The target was the Os04g0348600 protein from Oryza, possibly a single domain of it.

Target sequence: MAQRVGHSADGVFVMIVDEDKSHANFARGMLSSLNFHVIVYSSPVNALVFLENNAQDVAVVLAAVDMKQLSGFQFLEAARVKRQDLQVISK

Starting nanobody, numbered sequentially along the chain: QVKLEESGGGLVQAGRSLRLSCAASEHTFSSYVMGWFRQAPGKERESVAVITPSGGIISYADSVKGRFTISRDNAKKTLYLQMNSLKPEDTAVYYCAAFDPSDPDSESWGQGTQVTVSS

Every structure and binding effect described here was computed, not measured.

The first mutant of the nanobody was Ile57Val+Ser59Glu+Phe99Trp+Asp105Ser. In CDR2, Ile57 lay against the target's Leu48, Glu52, Ala78 and Lys82, while Ser59 grazed Leu70, Gln74 and Ala78. In CDR3, Phe99 rested on target Val45 and Gln69, and Asp105 formed a salt bridge with target Lys21. What these mutations did, basically, was reduce predicted binding sharply. No reliable pose emerged, though putting a charge beside a largely nonpolar patch may have contributed.

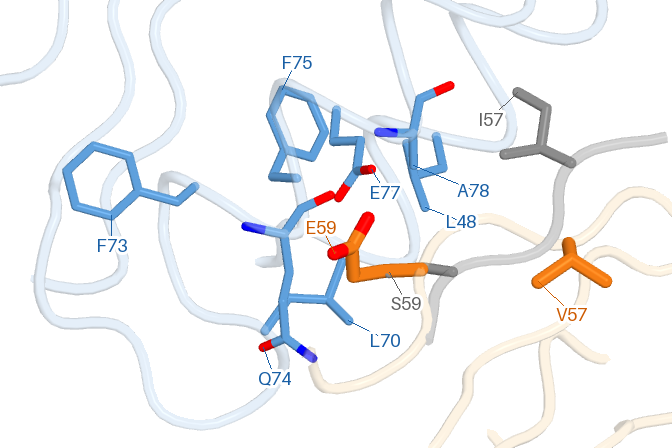
Ile57Val+Ser59Glu laid onto the earlier pose near target Leu48, Leu70 and Ala78, with old side chains gray, new ones orange and target residues blue. These views use one predicted model apiece and draw its polar contacts as dashes; the text counts only contacts that most of the models share.

Val33Ser+Val50Ala+Thr52Met+Pro101Gln touched all three CDRs. Both valines contacted target Val45, Val50 also met Leu70, Thr52 hydrogen-bonded to Glu52, and Pro101 covered Val49. The combination appeared to impair modelled binding severely. Its placement was uncertain; lost nonpolar surface and the missing threonine hydroxyl were plausible causes.

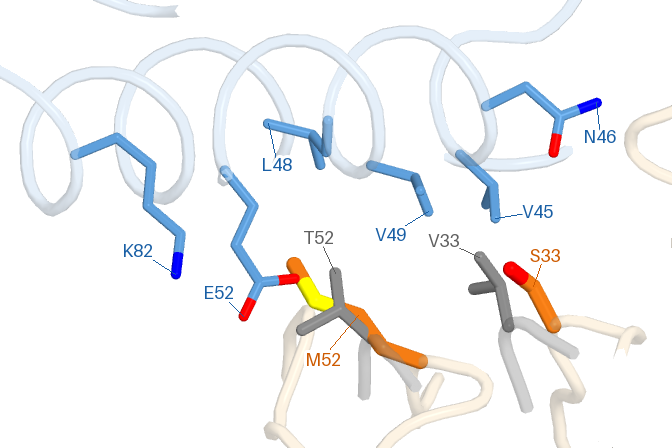
Thr52Met+Val33Ser with target Val45, Leu48 and Glu52.

Ile57Met+Phe99Leu changed the side chains lying on target Leu48 and Val45, respectively. Taken together, they strongly disfavored predicted binding. The complex was unresolved, but both replacements were hydrophobic, suggesting that shape mattered too.

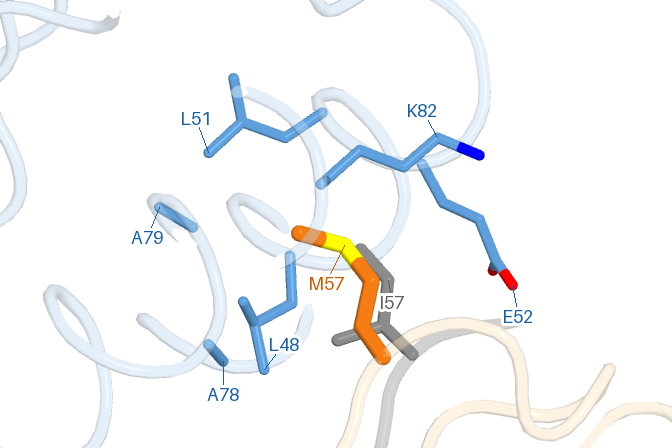
Ile57Met with target Leu48, Glu52 and Ala78.

Ser59Leu+Phe99Leu enlarged the serine near target Leu70 and removed the ring on target Val45. The result, basically, was a steep fall in predicted binding, without a dependable pose. The recurring Phe99Leu was a suspect, although never tested alone.

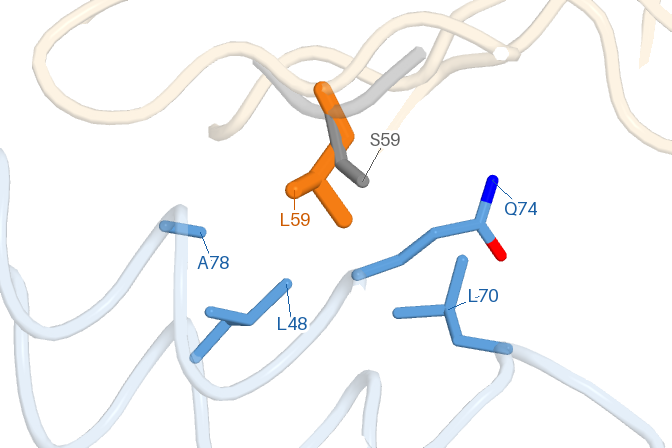
Ser59Leu with target Leu48, Leu70 and Gln74.

Ser54Tyr+Pro104Val+Asp105Gln replaced a CDR2 serine hydrogen-bonded to target Glu52, a CDR3 proline brushing Ser43 and Asn46, and the aspartate paired with Lys21. It appeared to impair computed binding. With the pose uncertain, no contacts explained why.

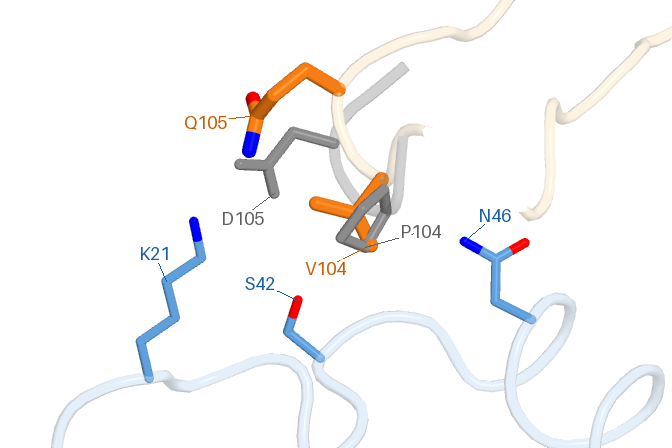
Pro104Val+Asp105Gln with target Lys21, Ser42 and Asn46.

In Thr52Asp+Ile58Phe+Glu107Asn, the original threonine contacted target Leu48 and Glu52, the isoleucine skimmed Ala78, and the CDR3 glutamate hydrogen-bonded to Gln69. Taken as a whole, the mutant greatly disfavored predicted binding. It could not be placed reliably, and repulsion between the new aspartate and target Glu52 was one possible reason.

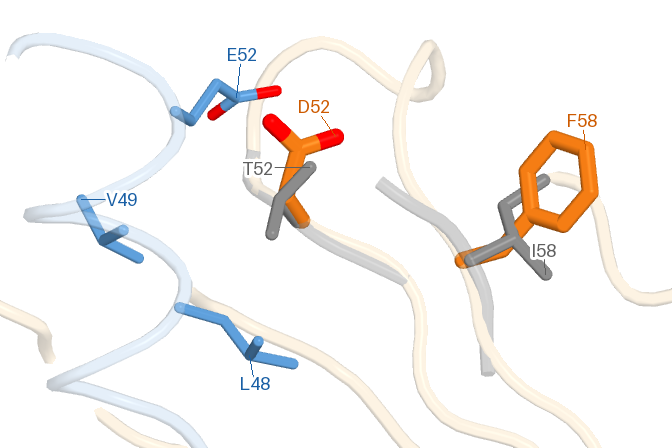
Ile58Phe+Thr52Asp laid onto the earlier pose near target Leu48, Val49 and Glu52.

Ser54Asp+Pro101Ala+Glu107Arg altered the partners of target Glu52, Val49 and Gln69, in that order. What it did was cut predicted binding heavily, leaving no trustworthy pose. Aspartate normally cannot donate a hydrogen bond as serine does, so it probably suited the target's glutamate poorly.

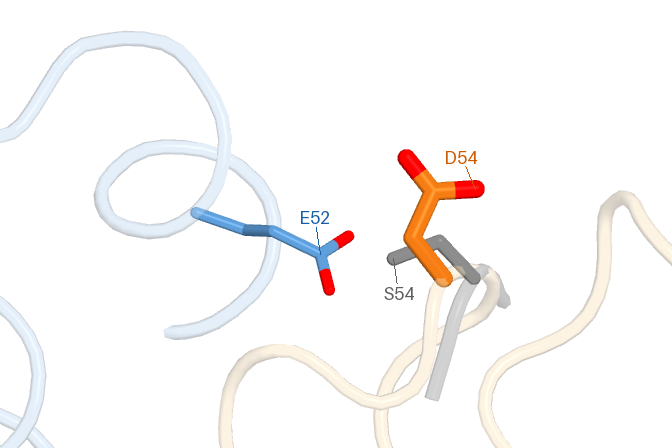
Ser54Asp with target Glu52.

Pro53Val+Ile57Trp changed a CDR2 proline resting on target Val49 and the isoleucine between Leu48 and Ala78. The pair appeared to weaken modelled binding drastically. The geometry was unsettled, but tryptophan may have been too bulky, or the loop may have needed proline's rigidity.

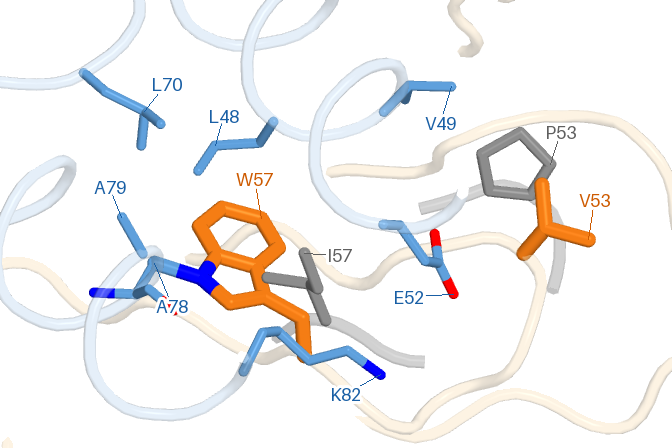
Ile57Trp+Pro53Val with target Leu48, Val49 and Ala78.

Ser54His+Gly56Lys+Asp105Thr replaced two CDR2 residues hydrogen-bonded to target Glu52, the glycine through its backbone, along with the partner of Lys21. Taken together, they appeared binding-neutral in the prediction, and the starting design remained the running best. His54 and Lys56 both leaned on target Glu52, and the backbone of binder positions 54 to 56 bonded to it. These gains may have offset losing the salt bridge and binder Val50's contact with target Val45.

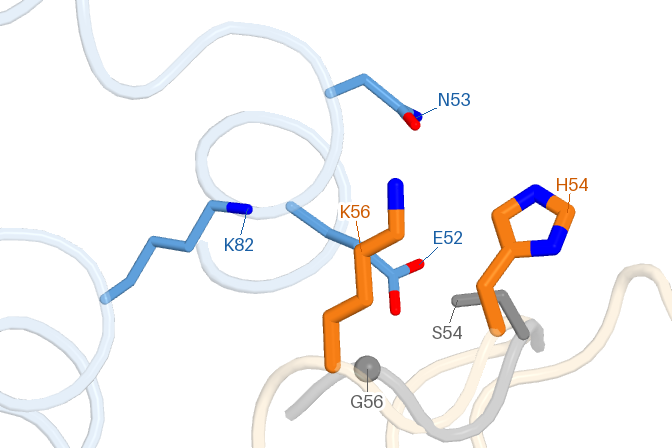
Gly56Lys+Ser54His with target Glu52, Asn53 and Lys82.

Ser54Asp+Pro101Ile+Asp103Glu+Asp105Ser changed the partners of target Glu52, Val49 and Lys21, plus a CDR3 aspartate that only grazed Asn46. Basically, it lowered predicted binding a great deal. No clear pose formed, and an acid at binder position 54 was again a possible culprit.

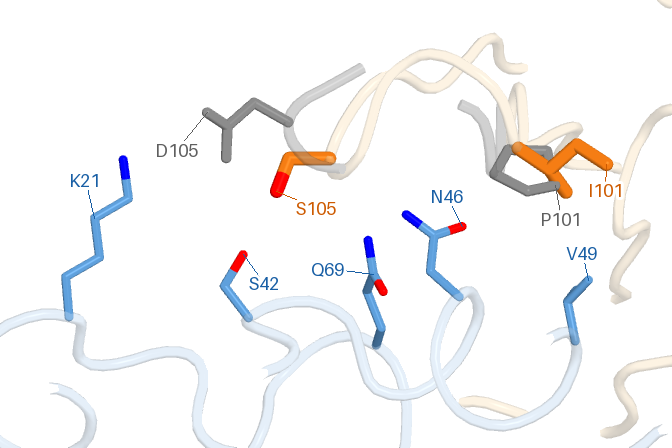
Pro101Ile+Asp105Ser with target Lys21, Asn46 and Val49.

Phe99Ile+Pro104Phe removed the ring on target Val45 and Gln69 and added one where proline had skimmed Ser43 and Asn46. This appeared to impair computed binding severely, with no reliable placement. Every replacement of Phe99 had now accompanied a large loss, hinting that its size and flat shape suited the site.

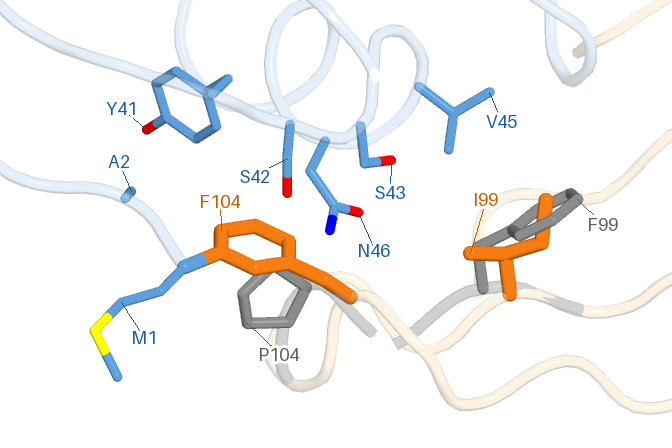
Pro104Phe+Phe99Ile with target Ser43, Val45 and Asn46.

Val33Ile+Asp100Leu lengthened the CDR1 residue on target Val45 and replaced a CDR3 aspartate at the fringe of Asn46. Taken as a pair, they strongly disfavored predicted binding. The uncertain pose gave no explanation, though crowding was conceivable.

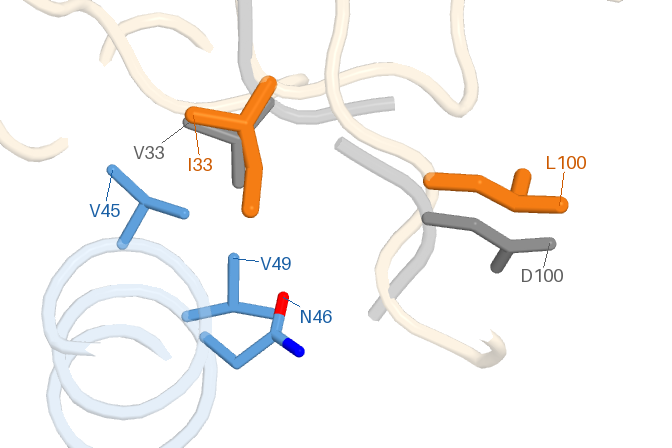
Val33Ile+Asp100Leu with target Val45, Asn46 and Val49.

Ile57Leu+Ser59Val reshaped the isoleucine on target Leu48, Glu52, Ala78 and Lys82 and replaced the serine that scarcely reached Leu70 and Gln74. What it did, basically, was boost predicted binding, and it became the running best. Leu57 traded target Ala78 for Val81 and added a backbone hydrogen bond to Glu52. Val59 settled against target Leu48, Leu70 and Gln74, while binder Ser47 left Leu70. Modestly sized aliphatic groups probably filled this nonpolar patch more closely.

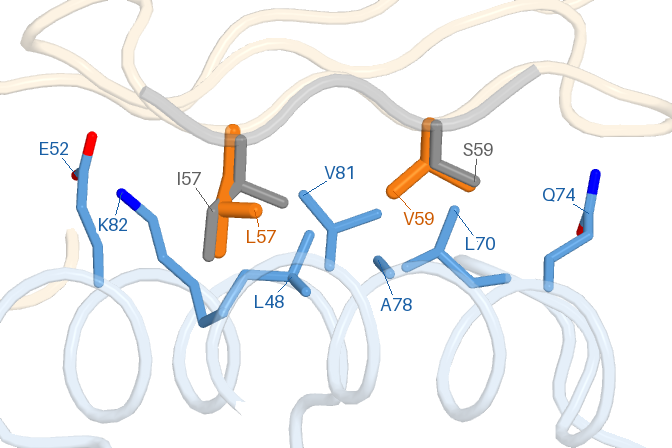
Ile57Leu+Ser59Val with target Leu48, Leu70 and Val81.

Ser30Gly+Ser31Asp+Ser54Arg+Gly56Glu changed two CDR1 serines without steady contacts and two CDR2 residues bonded to target Glu52. It appeared to improve modelled binding and was carried forward. Arg54 lay along target Glu52 and hydrogen-bonded to it and Asn53. Glu56 formed a salt bridge with target Lys82, despite sitting near the like-charged Glu52. Binder Gly55 added a backbone bond to target Glu52, and Leu57 reached target Leu51. Since the CDR1 positions still touched nothing steadily, this richer CDR2 network was the likelier cause.

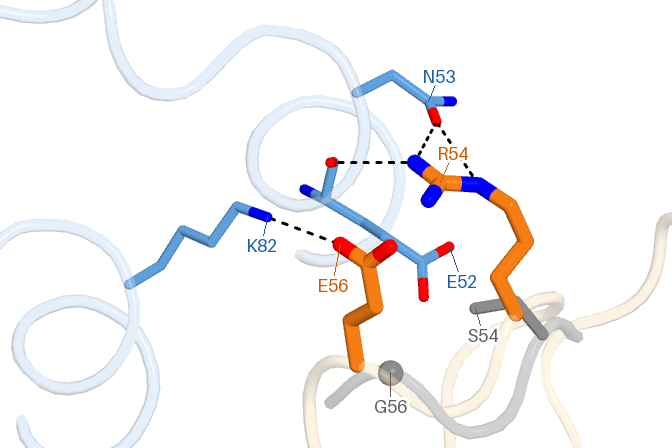
Gly56Glu+Ser54Arg with target Glu52, Asn53 and Lys82.

Val33Ala+Pro101Tyr+Asp105His replaced the residues meeting target Val45, Val49 and Lys21, respectively. Taken as a whole, it favored predicted binding and became the running best. Tyr101 spread over target Tyr41, Asn46 and Val49 and hydrogen-bonded to Tyr41. His105 held target Lys21 by a hydrogen bond, whereas Ala33 made only glancing contact. The tyrosine's broad ring may have outweighed that lost packing.

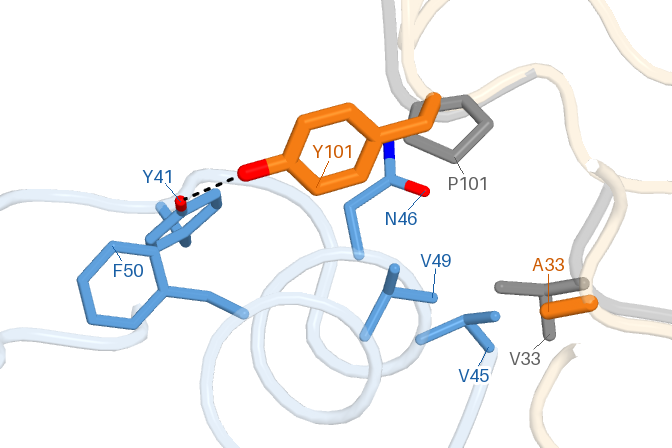
Pro101Tyr+Val33Ala with target Tyr41, Val45 and Val49.

Arg54Ser+Leu57Ile+Val59Ser restored the starting residues where arginine had held target Glu52 and Asn53, leucine had covered Leu48 and Leu51, and valine had met Leu70 and Gln74. Its effect, basically, was to reduce predicted binding. Contact with target Asn53 and Leu51 vanished, Ser59 only skimmed the surface, and binder residues 55 and 56 lost their backbone bonds to target Glu52. The CDR2 residues therefore seemed to support one another.

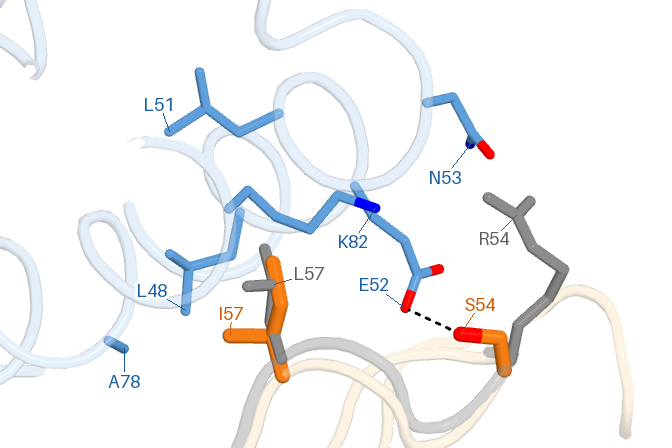
Leu57Ile+Arg54Ser with target Leu51, Glu52 and Asn53.

Gly55Lys+Glu56Gly+Leu57Ile+Tyr101Ala changed a glycine bonded to target Glu52, the glutamate paired with Lys82, the leucine on Leu48 and Leu51, and the tyrosine reaching Tyr41. It appeared to impair computed binding greatly. The salt bridge was gone, and the new lysine sat near target Lys82. Ile57 touched only target Ala78, Ala101 only Val49, and binder Thr52 lost its packing. Charge repulsion and thinner contact probably both counted.

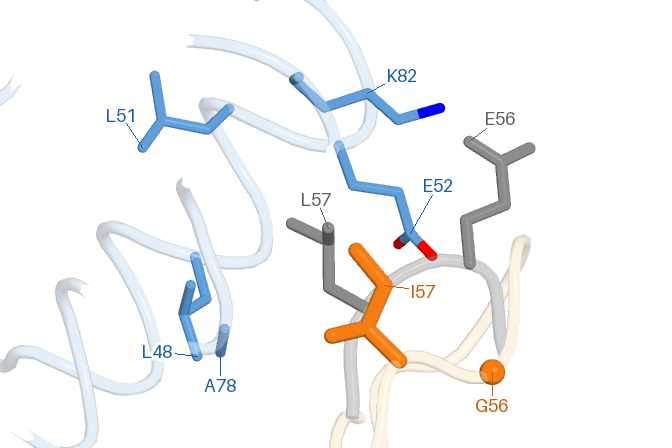
Leu57Ile+Glu56Gly with target Leu48, Glu52 and Lys82.

Ala33Val+Glu107Pro replaced the alanine grazing target Val45 and Val49 and the glutamate hydrogen-bonded to Gln69. Taken together, they favored predicted binding and were kept. Val33 regained target Val45, while Pro107 made no steady contact. Binder Ser47, Val59 and Asp62 picked up target Gln69, Leu48 and Gln74, respectively, although binder Val50, Pro53 and Phe99 each lost a contact. Restored packing or a stiffer CDR3 could have been responsible.

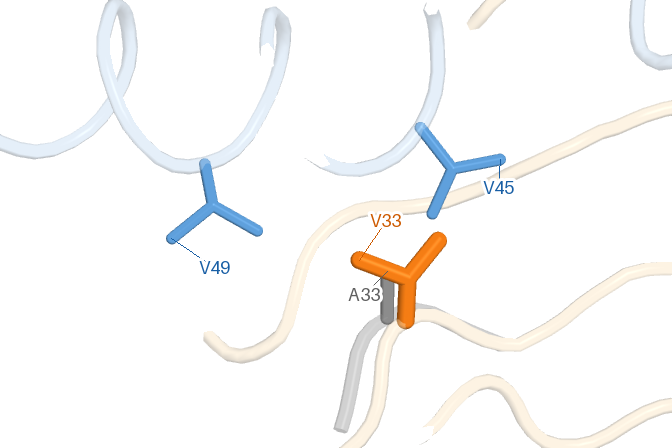
Ala33Val with target Val45 and Val49.

That mutant was the overall best, with a confidently modelled interface and far better predicted binding than the start. It carried Ser30Gly+Ser31Asp+Ser54Arg+Gly56Glu+Ile57Leu+Ser59Val+Pro101Tyr+Asp105His+Glu107Pro.

Final sequence: QVKLEESGGGLVQAGRSLRLSCAASEHTFGDYVMGWFRQAPGKERESVAVITPRGELIVYADSVKGRFTISRDNAKKTLYLQMNSLKPEDTAVYYCAAFDYSDPHSPSWGQGTQVTVSS

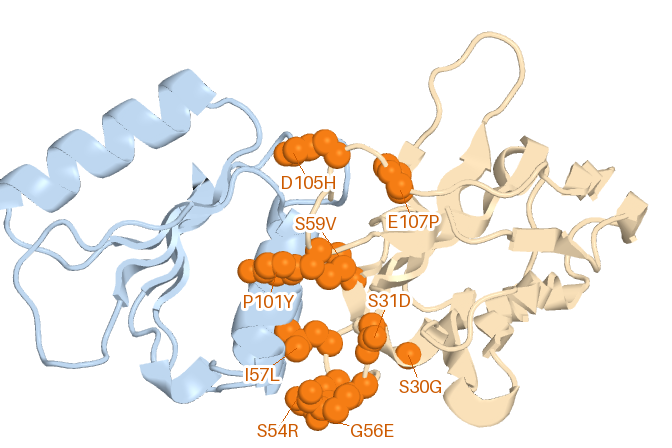
The final complex, with the target pale blue, the binder pale orange and side chains that differ from the start as orange spheres.

Because mutations always came in groups, the preferences at single positions remained inferences. The predictions favored a CDR2 wrapped around target Glu52, using a hydroxyl at binder position 52, arginine at 54 and backbone hydrogen bonds from 54 to 56, with glutamate at 56 facing target Lys82. Beside this polar network, they favored binder Leu57 and Val59 on the patch around target Leu48, Leu51, Leu70 and Ala78. Target Val45 was well served by binder Val33 and Phe99, and target Asn46 and Val49 by tyrosine at 101. The framework also took part, with binder Ser47, Asp62 and Lys65 making polar contacts to target Gln69, Gln74 and Glu77.

The predictions argued against aspartate at binder position 52 or 54, lysine at 55, tryptophan at 57 and replacing Phe99. The starting side-chain bonds to target Lys21 and Gln69 seemed dispensable, since the final model had neither.